# A nanobody against a CHASE3 domain-containing protein

The starting design is a nanobody (VHH) that sits against helices and adjoining loops of a CHASE3 domain-containing protein from Cytobacillus praedii. All structures and binding outcomes here are computed predictions, and none has been measured in an experiment.

Target: MTGTPVCWTKMFKSFLSFKDFKEDLMIESDGIRGYLLSGDSIYLTDYDMARKRLHQRIEELMKTTVDNDAKQIVTELRNLHTNFEDISDSAIKFKITNNEAS

Starting design: QVQLQESGGGLVQPGGSLRLSCAASGRTPGILSMSWFRQAPGKEREFVAVAFWGVEKPFYADSVQGRFTVSRDDAKNTVYLQMNSLKPEDTAVYYCAIERKLGPGRFTRYWGQGTQVTVSS

The predicted pose of the binder on its target:
């Protein structure tokens, strides 16, 4: 391995970013589920915070990833998260519409 | 008891803009959200937009996404609905609502009296 200290540092940062990405996705998902099950929008606070962190992590990965194969993976993760957000938005709107029932 | 007062409705031409306000009087512990609904003649009341307390991202009905913007002024206990690019199908009575938590698993919604928006040539 040439440039070993720099190469290992970049690989290590990428691994840590992926682990953090997975953690935030779980927090985001738990927040949505908590809201849908309870009707208590305090769970949407966790959803919103984790969603914003995920957007930031994806942007950082797209900016710092130079390997084309790795950049393709980051693009796929962004698409999956966008799809998750679309589904979550629809579920939230459905819940608020039906929570008005007395 | 929470009282909601809407204002800002009126007559506007297609393509025009209006800004609705909803002021909540007094302090209301346990507020979860403030939202806008609308009811056109002969139709059921429908969701328009919501802002949740502690959540930066608001949510919109598909029919108004990109044209309407909800915002809050926490100092005034007021929520706004900026309505741009208005269409005749936006004609309705617009209602403000607050959802409030009364206890574990217990929620209630309070409604304002409504403000008429008419989009007509």
């Amino acid at each position: 391995m040439t440039g070993t200290p720099v190469c290992w540092t970049k690989m290590f940062k990428s691994f840590l970013s992926f682990k953090d990405f997975k953690e935030d996705l779980m927090i985001e998902s738990d927040g949505i589920r908590g809201y849908l099950l309870s009707g208590d929008s305090i769970y949407l606070t966790d959803y919103d915070m984790a969603r914003k962190r995920l957007h930031q992590r994806i942007e950082e990965l797209m900016k710092t990833t130079v390997d084309n194969d790795a950049k393709q993976i980051v693009t796929e993760l962004r698409n999956l998260h966008t799809n998750f957000e679309d589904i979550s938005d629809s579920a939230i709107k459905f819940k608020i519409t039906n929570n008005e029932a007395s | 008891q929470v009282q909601l007062q809407e204002s800002g409705g009126g007559l506007v031409q297609p393509g025009g803009s209006l800004r609705l306000s909803c002021a909540a009087s007094g302090r209301t512990p346990g507020i979860l959200s403030m939202s806008w609904f609308r009811q056109a003649p002969g139709k059921e009341r429908e969701f328009v937009a919501v802002a949740f307390w502690g959540v930066e991202k608001p949510f919109y009905a598909d029919s108004v996404q990109g044209r309407f913007t909800v915002s809050r002024d926490d100092a005034k206990n007021t929520v706004y609905l900026q309505m741009n690019s208005l269409k005749p199908e936006d004609t309705a009575v617009y209602y403000c609502a607050i959802e409030r938590k009364l206890g574990p698993g217990r929620f209630t919604r309070y409604w304002g009296q409504g403000t008429q928006v008419t989009v007509s040539s």

Numbering runs sequentially along each chain, without an antibody scheme.

The binder's CDR2 lays Phe52, Val55 and Phe59 on a helical surface that includes target Leu44, Ile92 and Ile96. Around them, binder Glu56, Lys57 and Asp62 form salt bridges with target Lys52, Asp89 and Lys93, respectively. In CDR3, Lys101 and Phe107 meet the target loop around Asp40, while Arg109 reaches target Ile96 and Glu100.

## Design 1

Q: What do Phe59Leu and Arg109Tyr do together?

A: The design comes out far behind the start in the prediction. Phe59 rested on target Asp89 and Ile92, and Arg109 hydrogen-bonded to the backbone of target Ile96. Leucine offers less surface and tyrosine lacks arginine's charge, but the variant has no reliable placement, and neither swap can be singled out.

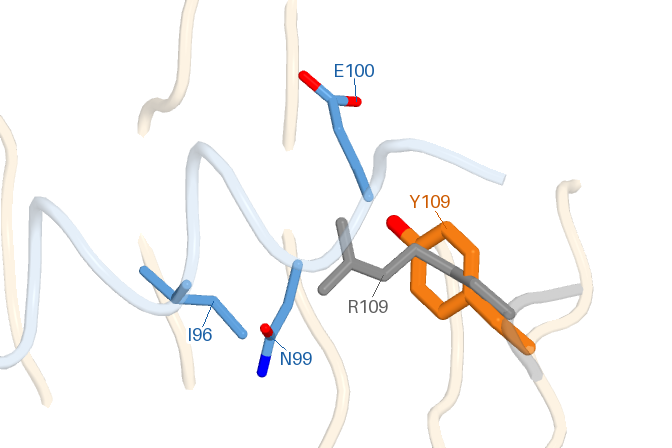
Arg109Tyr overlaid on the earlier pose, with the old side chain gray, the new one orange, and target Ile96, Asn99 and Glu100 blue. In every panel, a dashed line is a polar contact in that particular model; the text follows the consensus of the predictions, so the two can differ.

## Design 2

Q: How does Arg109Gly fare alone?

A: It is predicted to destabilize the complex greatly, and no dependable pose emerges. Glycine removes the side chain that reached target Ile96 and Glu100. Arginine's length and positive charge may suit this spot, and glycine may also loosen CDR3.

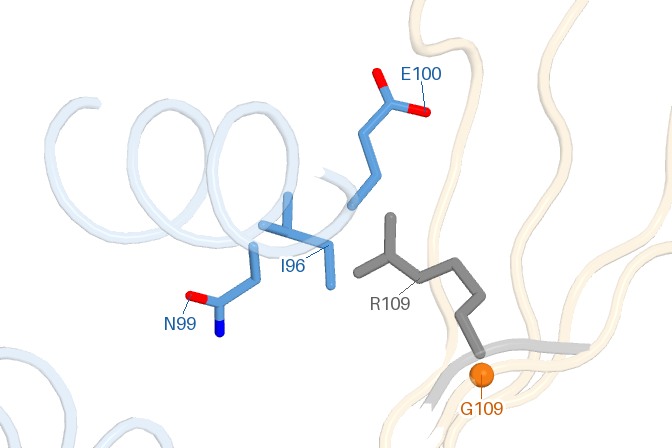
Arg109Gly overlaid on the earlier pose, beside target Ile96, Asn99 and Glu100.

## Design 3

Q: What happens with Val55Ser in CDR2?

A: The modelled interaction gets much weaker. Valine lay against target Leu44, Thr45 and Asp48. Small, polar serine probably cannot replace that nonpolar packing, though its own placement is uncertain.

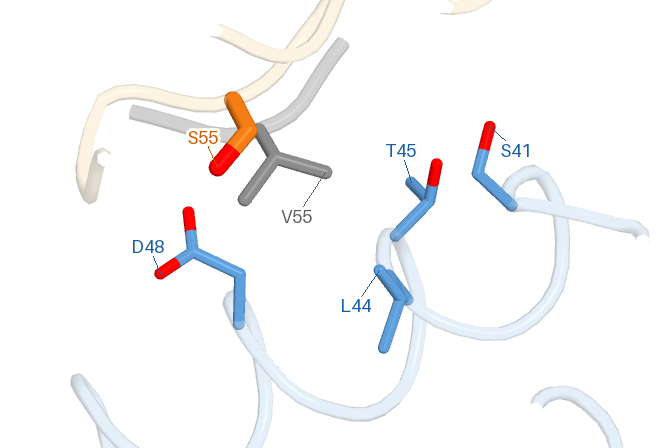
Val55Ser overlaid on the earlier pose, near target Leu44, Thr45 and Asp48.

## Design 4

Q: What is the effect of Phe52Lys?

A: This swap is predicted to be strongly deleterious. The CDR2 ring touched target Tyr35, Ser41, Leu44, Ile92 and Ile96. The variant cannot be placed with confidence, but burying a charge in this largely hydrophobic patch is likely to be costly.

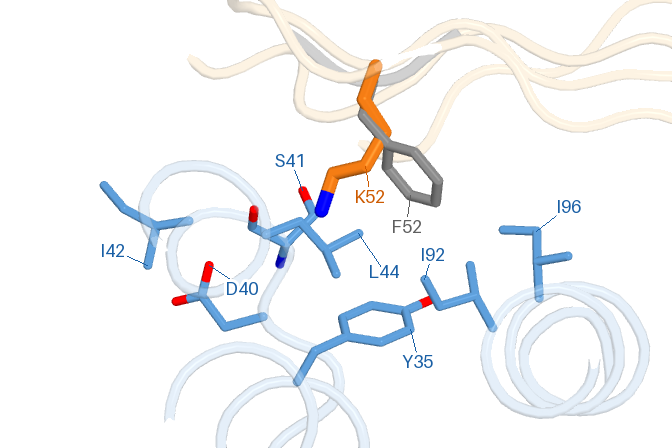
Phe52Lys overlaid on the earlier pose, among target Tyr35, Leu44, Ile92 and Ile96.

## Design 5

Q: What about Phe52Ser with Phe59Leu?

A: The pair falls far behind in the prediction, with no trustworthy pose. Both rings contacted target Ile92, so shrinking them together plausibly strips much of the hydrophobic contact. Their separate shares are unknown.

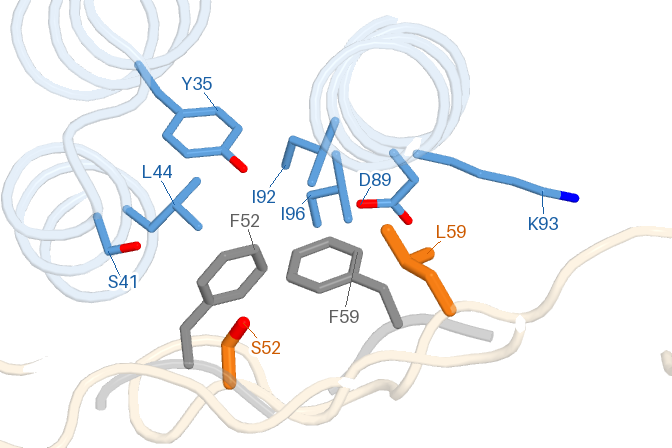
Phe52Ser and Phe59Leu, with target Tyr35, Leu44, Asp89, Ile92 and Ile96.

## Design 6

Q: How does Trp53Thr in CDR2 compare?

A: It comes out ahead in the prediction and is carried forward as the best design so far. Tryptophan only grazed target Thr45, and threonine does the same, so the contacts do not explain the gain. A smaller residue might help the loop settle.

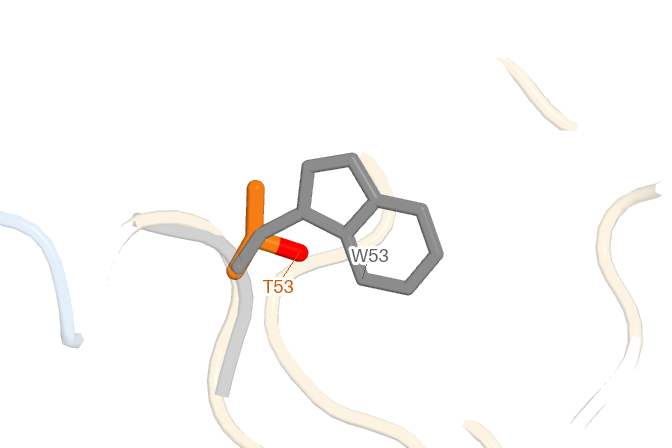
Trp53Thr, with no target residue near enough to be drawn.

## Design 7

Q: With Thr53 in place, what do Val50Leu and Phe59Asn do?

A: They are predicted to destabilize the complex severely. Val50 touched target Ile96, while Phe59 covered target Asp89 and Ile92. Leucine may crowd its neighbours and asparagine may give up useful packing, but the pose is uncertain and either swap could be responsible.

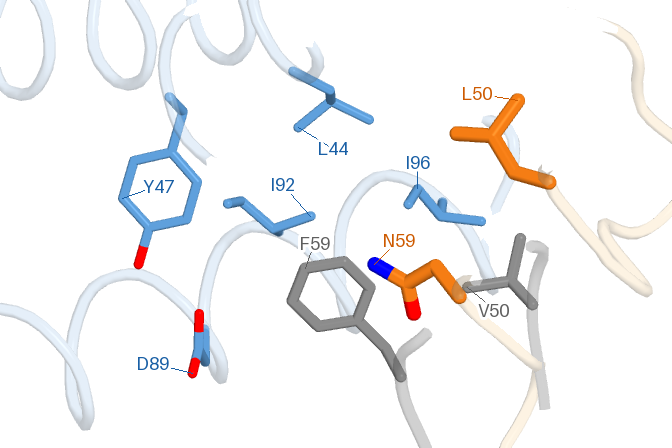
Val50Leu and Phe59Asn, with target Asp89, Ile92 and Ile96.

## Design 8

Q: What does Ser35Tyr in CDR1 change?

A: It is predicted to be roughly neutral and is not kept. Serine had no steady target contact, whereas tyrosine reaches target Ile96. Meanwhile, binder Phe107 loses target Gly39, and binder Arg109 loses target Asn99 and its hydrogen bond to the Ile96 backbone. The gain and losses may cancel.

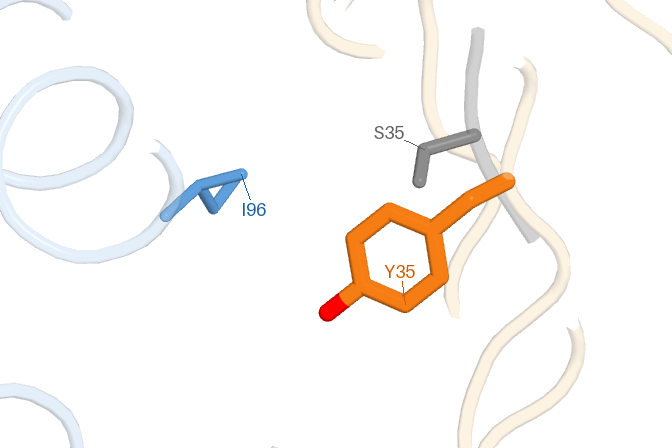
Ser35Tyr beside target Ile96.

## Design 9

Q: And Ser33Pro, in the same loop?

A: The modelled interaction becomes far weaker, leaving no reliable pose. Serine merely brushed target Ile96, so lost contact explains little. Proline restricts the backbone and removes its amide hydrogen, which could distort CDR1.

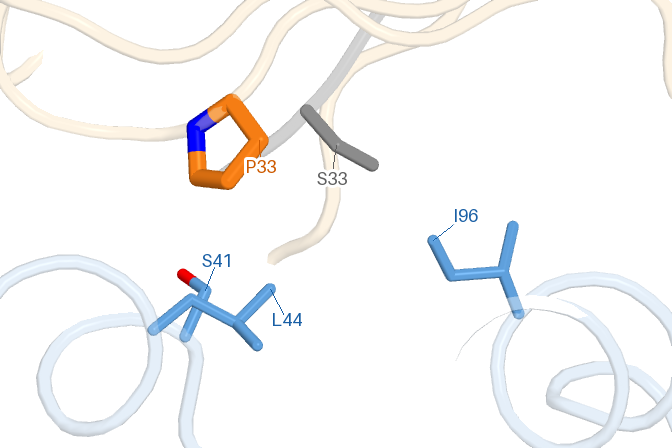
Ser33Pro, with target Ser41, Leu44 and Ile96.

## Design 10

Q: What comes of Glu56Asp with Thr108His?

A: The pair is predicted to be beneficial, and both swaps join Thr53 in the best design so far. Like glutamate, Asp56 forms a salt bridge with target Lys52 and hydrogen-bonds through its backbone to target Asp48, despite their like charges. Neither residue at CDR3 position 108 contacts the target steadily. These unchanged contacts do not reveal which swap helps, or why.

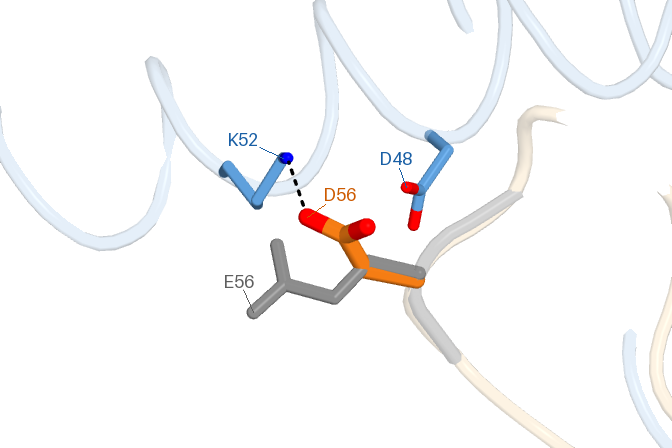
Glu56Asp, with target Asp48 and Lys52.

## Design 11

Q: How does Phe52Trp fare on this new background?

A: It lands far behind in the prediction. Tryptophan keeps target Ser41, Leu44 and Ile92 and picks up Ile96, but loses Tyr35. Contact with target Lys93 passes from binder Phe47 to Phe59, and binder Arg109 loses its hydrogen bond. The larger ring seems to shift the fit across the interface.

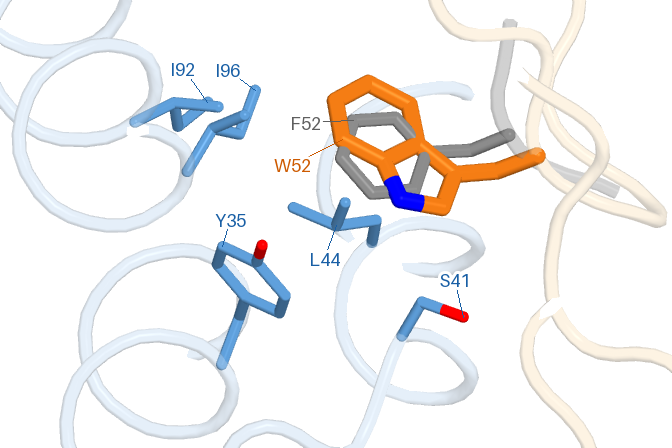
Phe52Trp among target Tyr35, Ser41, Leu44, Ile92 and Ile96.

## Design 12

Q: What does Lys57Asp do in CDR2?

A: It is predicted to destabilize the complex greatly. Lysine lay against target Arg51, despite their shared charge, and formed a salt bridge with target Asp89. The new pose is uncertain, but aspartate would forfeit that bridge and probably repel Asp89.

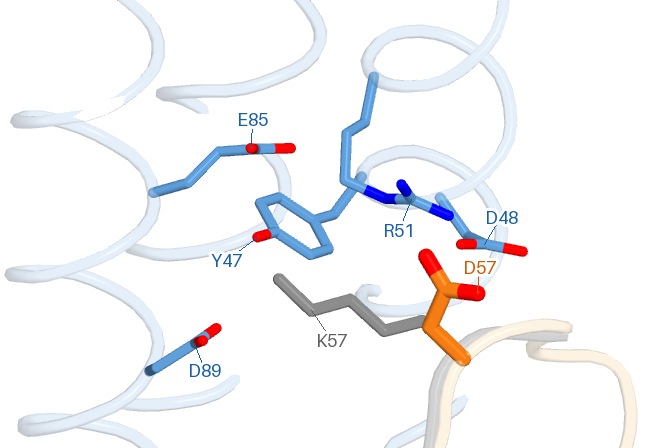
Lys57Asp overlaid on the earlier pose, near target Asp48, Arg51, Glu85 and Asp89.

## Design 13

Q: What follows from Leu32Phe in CDR1?

A: The modelled interaction weakens sharply. In the best design so far, leucine only skims target Gly39, Asp40 and Ser41, whereas phenylalanine settles against Ser41. That does not explain so large a drop, although a rigid ring may fit poorly here.

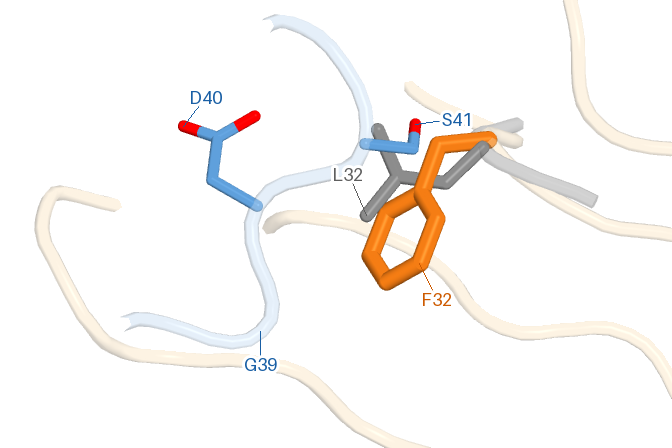
Leu32Phe beside target Gly39, Asp40 and Ser41.

## Design 14

Q: How does Val55Thr compare?

A: It is predicted to be highly deleterious. Threonine retains valine's contacts with target Leu44 and Asp48 but loses Thr45. It has nearly valine's shape, with a hydroxyl replacing a methyl, so this result and Val55Ser together suggest that the position needs a nonpolar side chain.

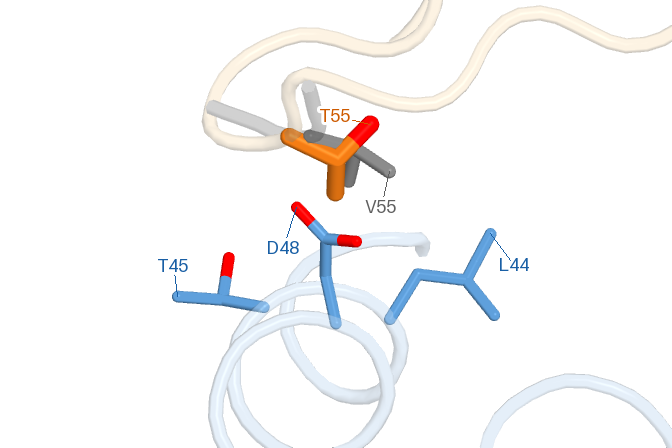
Val55Thr, with target Leu44, Thr45 and Asp48.

## Design 15

Q: What happens when Val55Asp accompanies Phe107Tyr?

A: The design trails far behind in the prediction and has no dependable pose. Aspartate would put a negative charge where valine met target Leu44 and Asp48, a plausible cause given the other polar swaps there. Tyrosine adds a hydroxyl to the ring that touched target Gly39 and Asp40, but its effect cannot be separated.

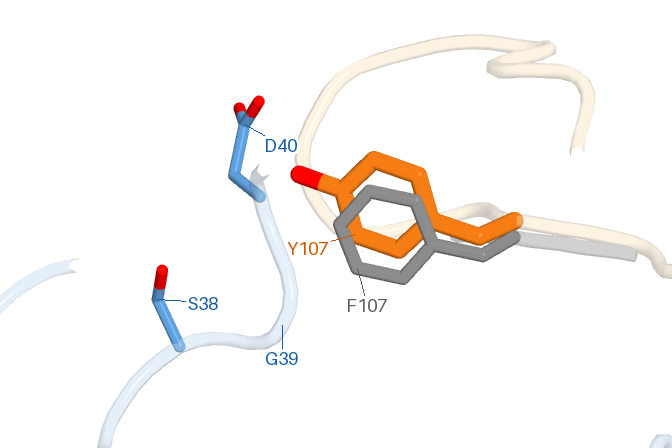
Phe107Tyr overlaid on the earlier pose, near target Ser38, Gly39 and Asp40.

## Design 16

Q: What does Phe107Trp do in CDR3?

A: The modelled interaction stays about as strong, and the swap is not kept. Tryptophan keeps target Gly39, loses Asp40, hydrogen-bonds to the Ser38 backbone and lies along the target's tail, Asn99 to Ser102. Binder Gly105, Trp107 and Arg109 also gain backbone hydrogen bonds to that tail. Contacts with a potentially flexible chain end may be worth little.

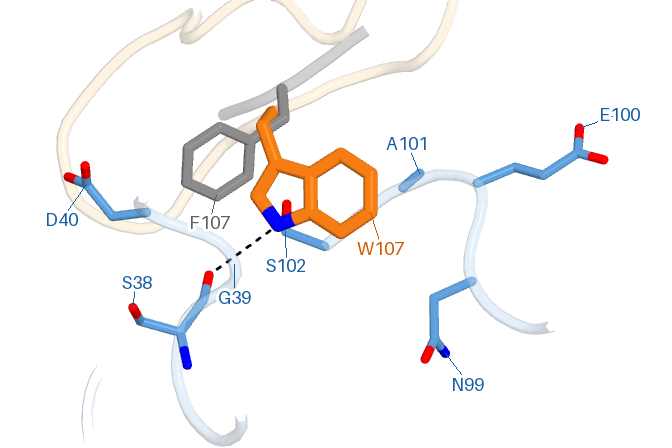
Phe107Trp, with target Ser38 to Asp40 and Asn99 to Ser102.

## What this target wants

The best design overall is design 10, carrying Trp53Thr, Glu56Asp and Thr108His. It comes out ahead of the start in the prediction, and its interface is modelled with moderate confidence.

Final design: QVQLQESGGGLVQPGGSLRLSCAASGRTPGILSMSWFRQAPGKEREFVAVAFTGVDKPFYADSVQGRFTVSRDDAKNTVYLQMNSLKPEDTAVYYCAIERKLGPGRFHRYWGQGTQVTVSS

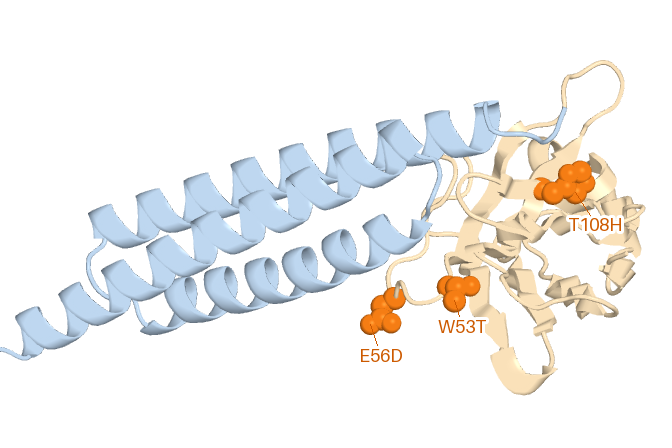
The whole final complex, with the target pale blue, the binder pale orange and the side chains that differ from the start as orange spheres.

The predictions favor a closely fitted hydrophobic centre in CDR2, facing target Leu44, Ile92 and Ile96. Binder position 52 prefers phenylalanine to lysine or tryptophan, and position 55 prefers valine to polar residues. Phe59 and Val50 also look worth keeping, though they are changed only in paired swaps.

Around this centre, the predictions favor positive Lys57 opposite target Asp89, and the long side chain of Arg109 near target Ile96. Binder Asp56, Asp62 and Lys101 supply further salt bridges, whose separate worth is untested. Position 107 accepts phenylalanine or tryptophan.

The predicted gains come from threonine at lightly contacting position 53 and from Asp56 together with His108, without new contacts at those positions. The predictions argue against polarity or extra bulk in the centre, charge reversal at binder position 57, glycine at 109, proline at 33 and phenylalanine at 32.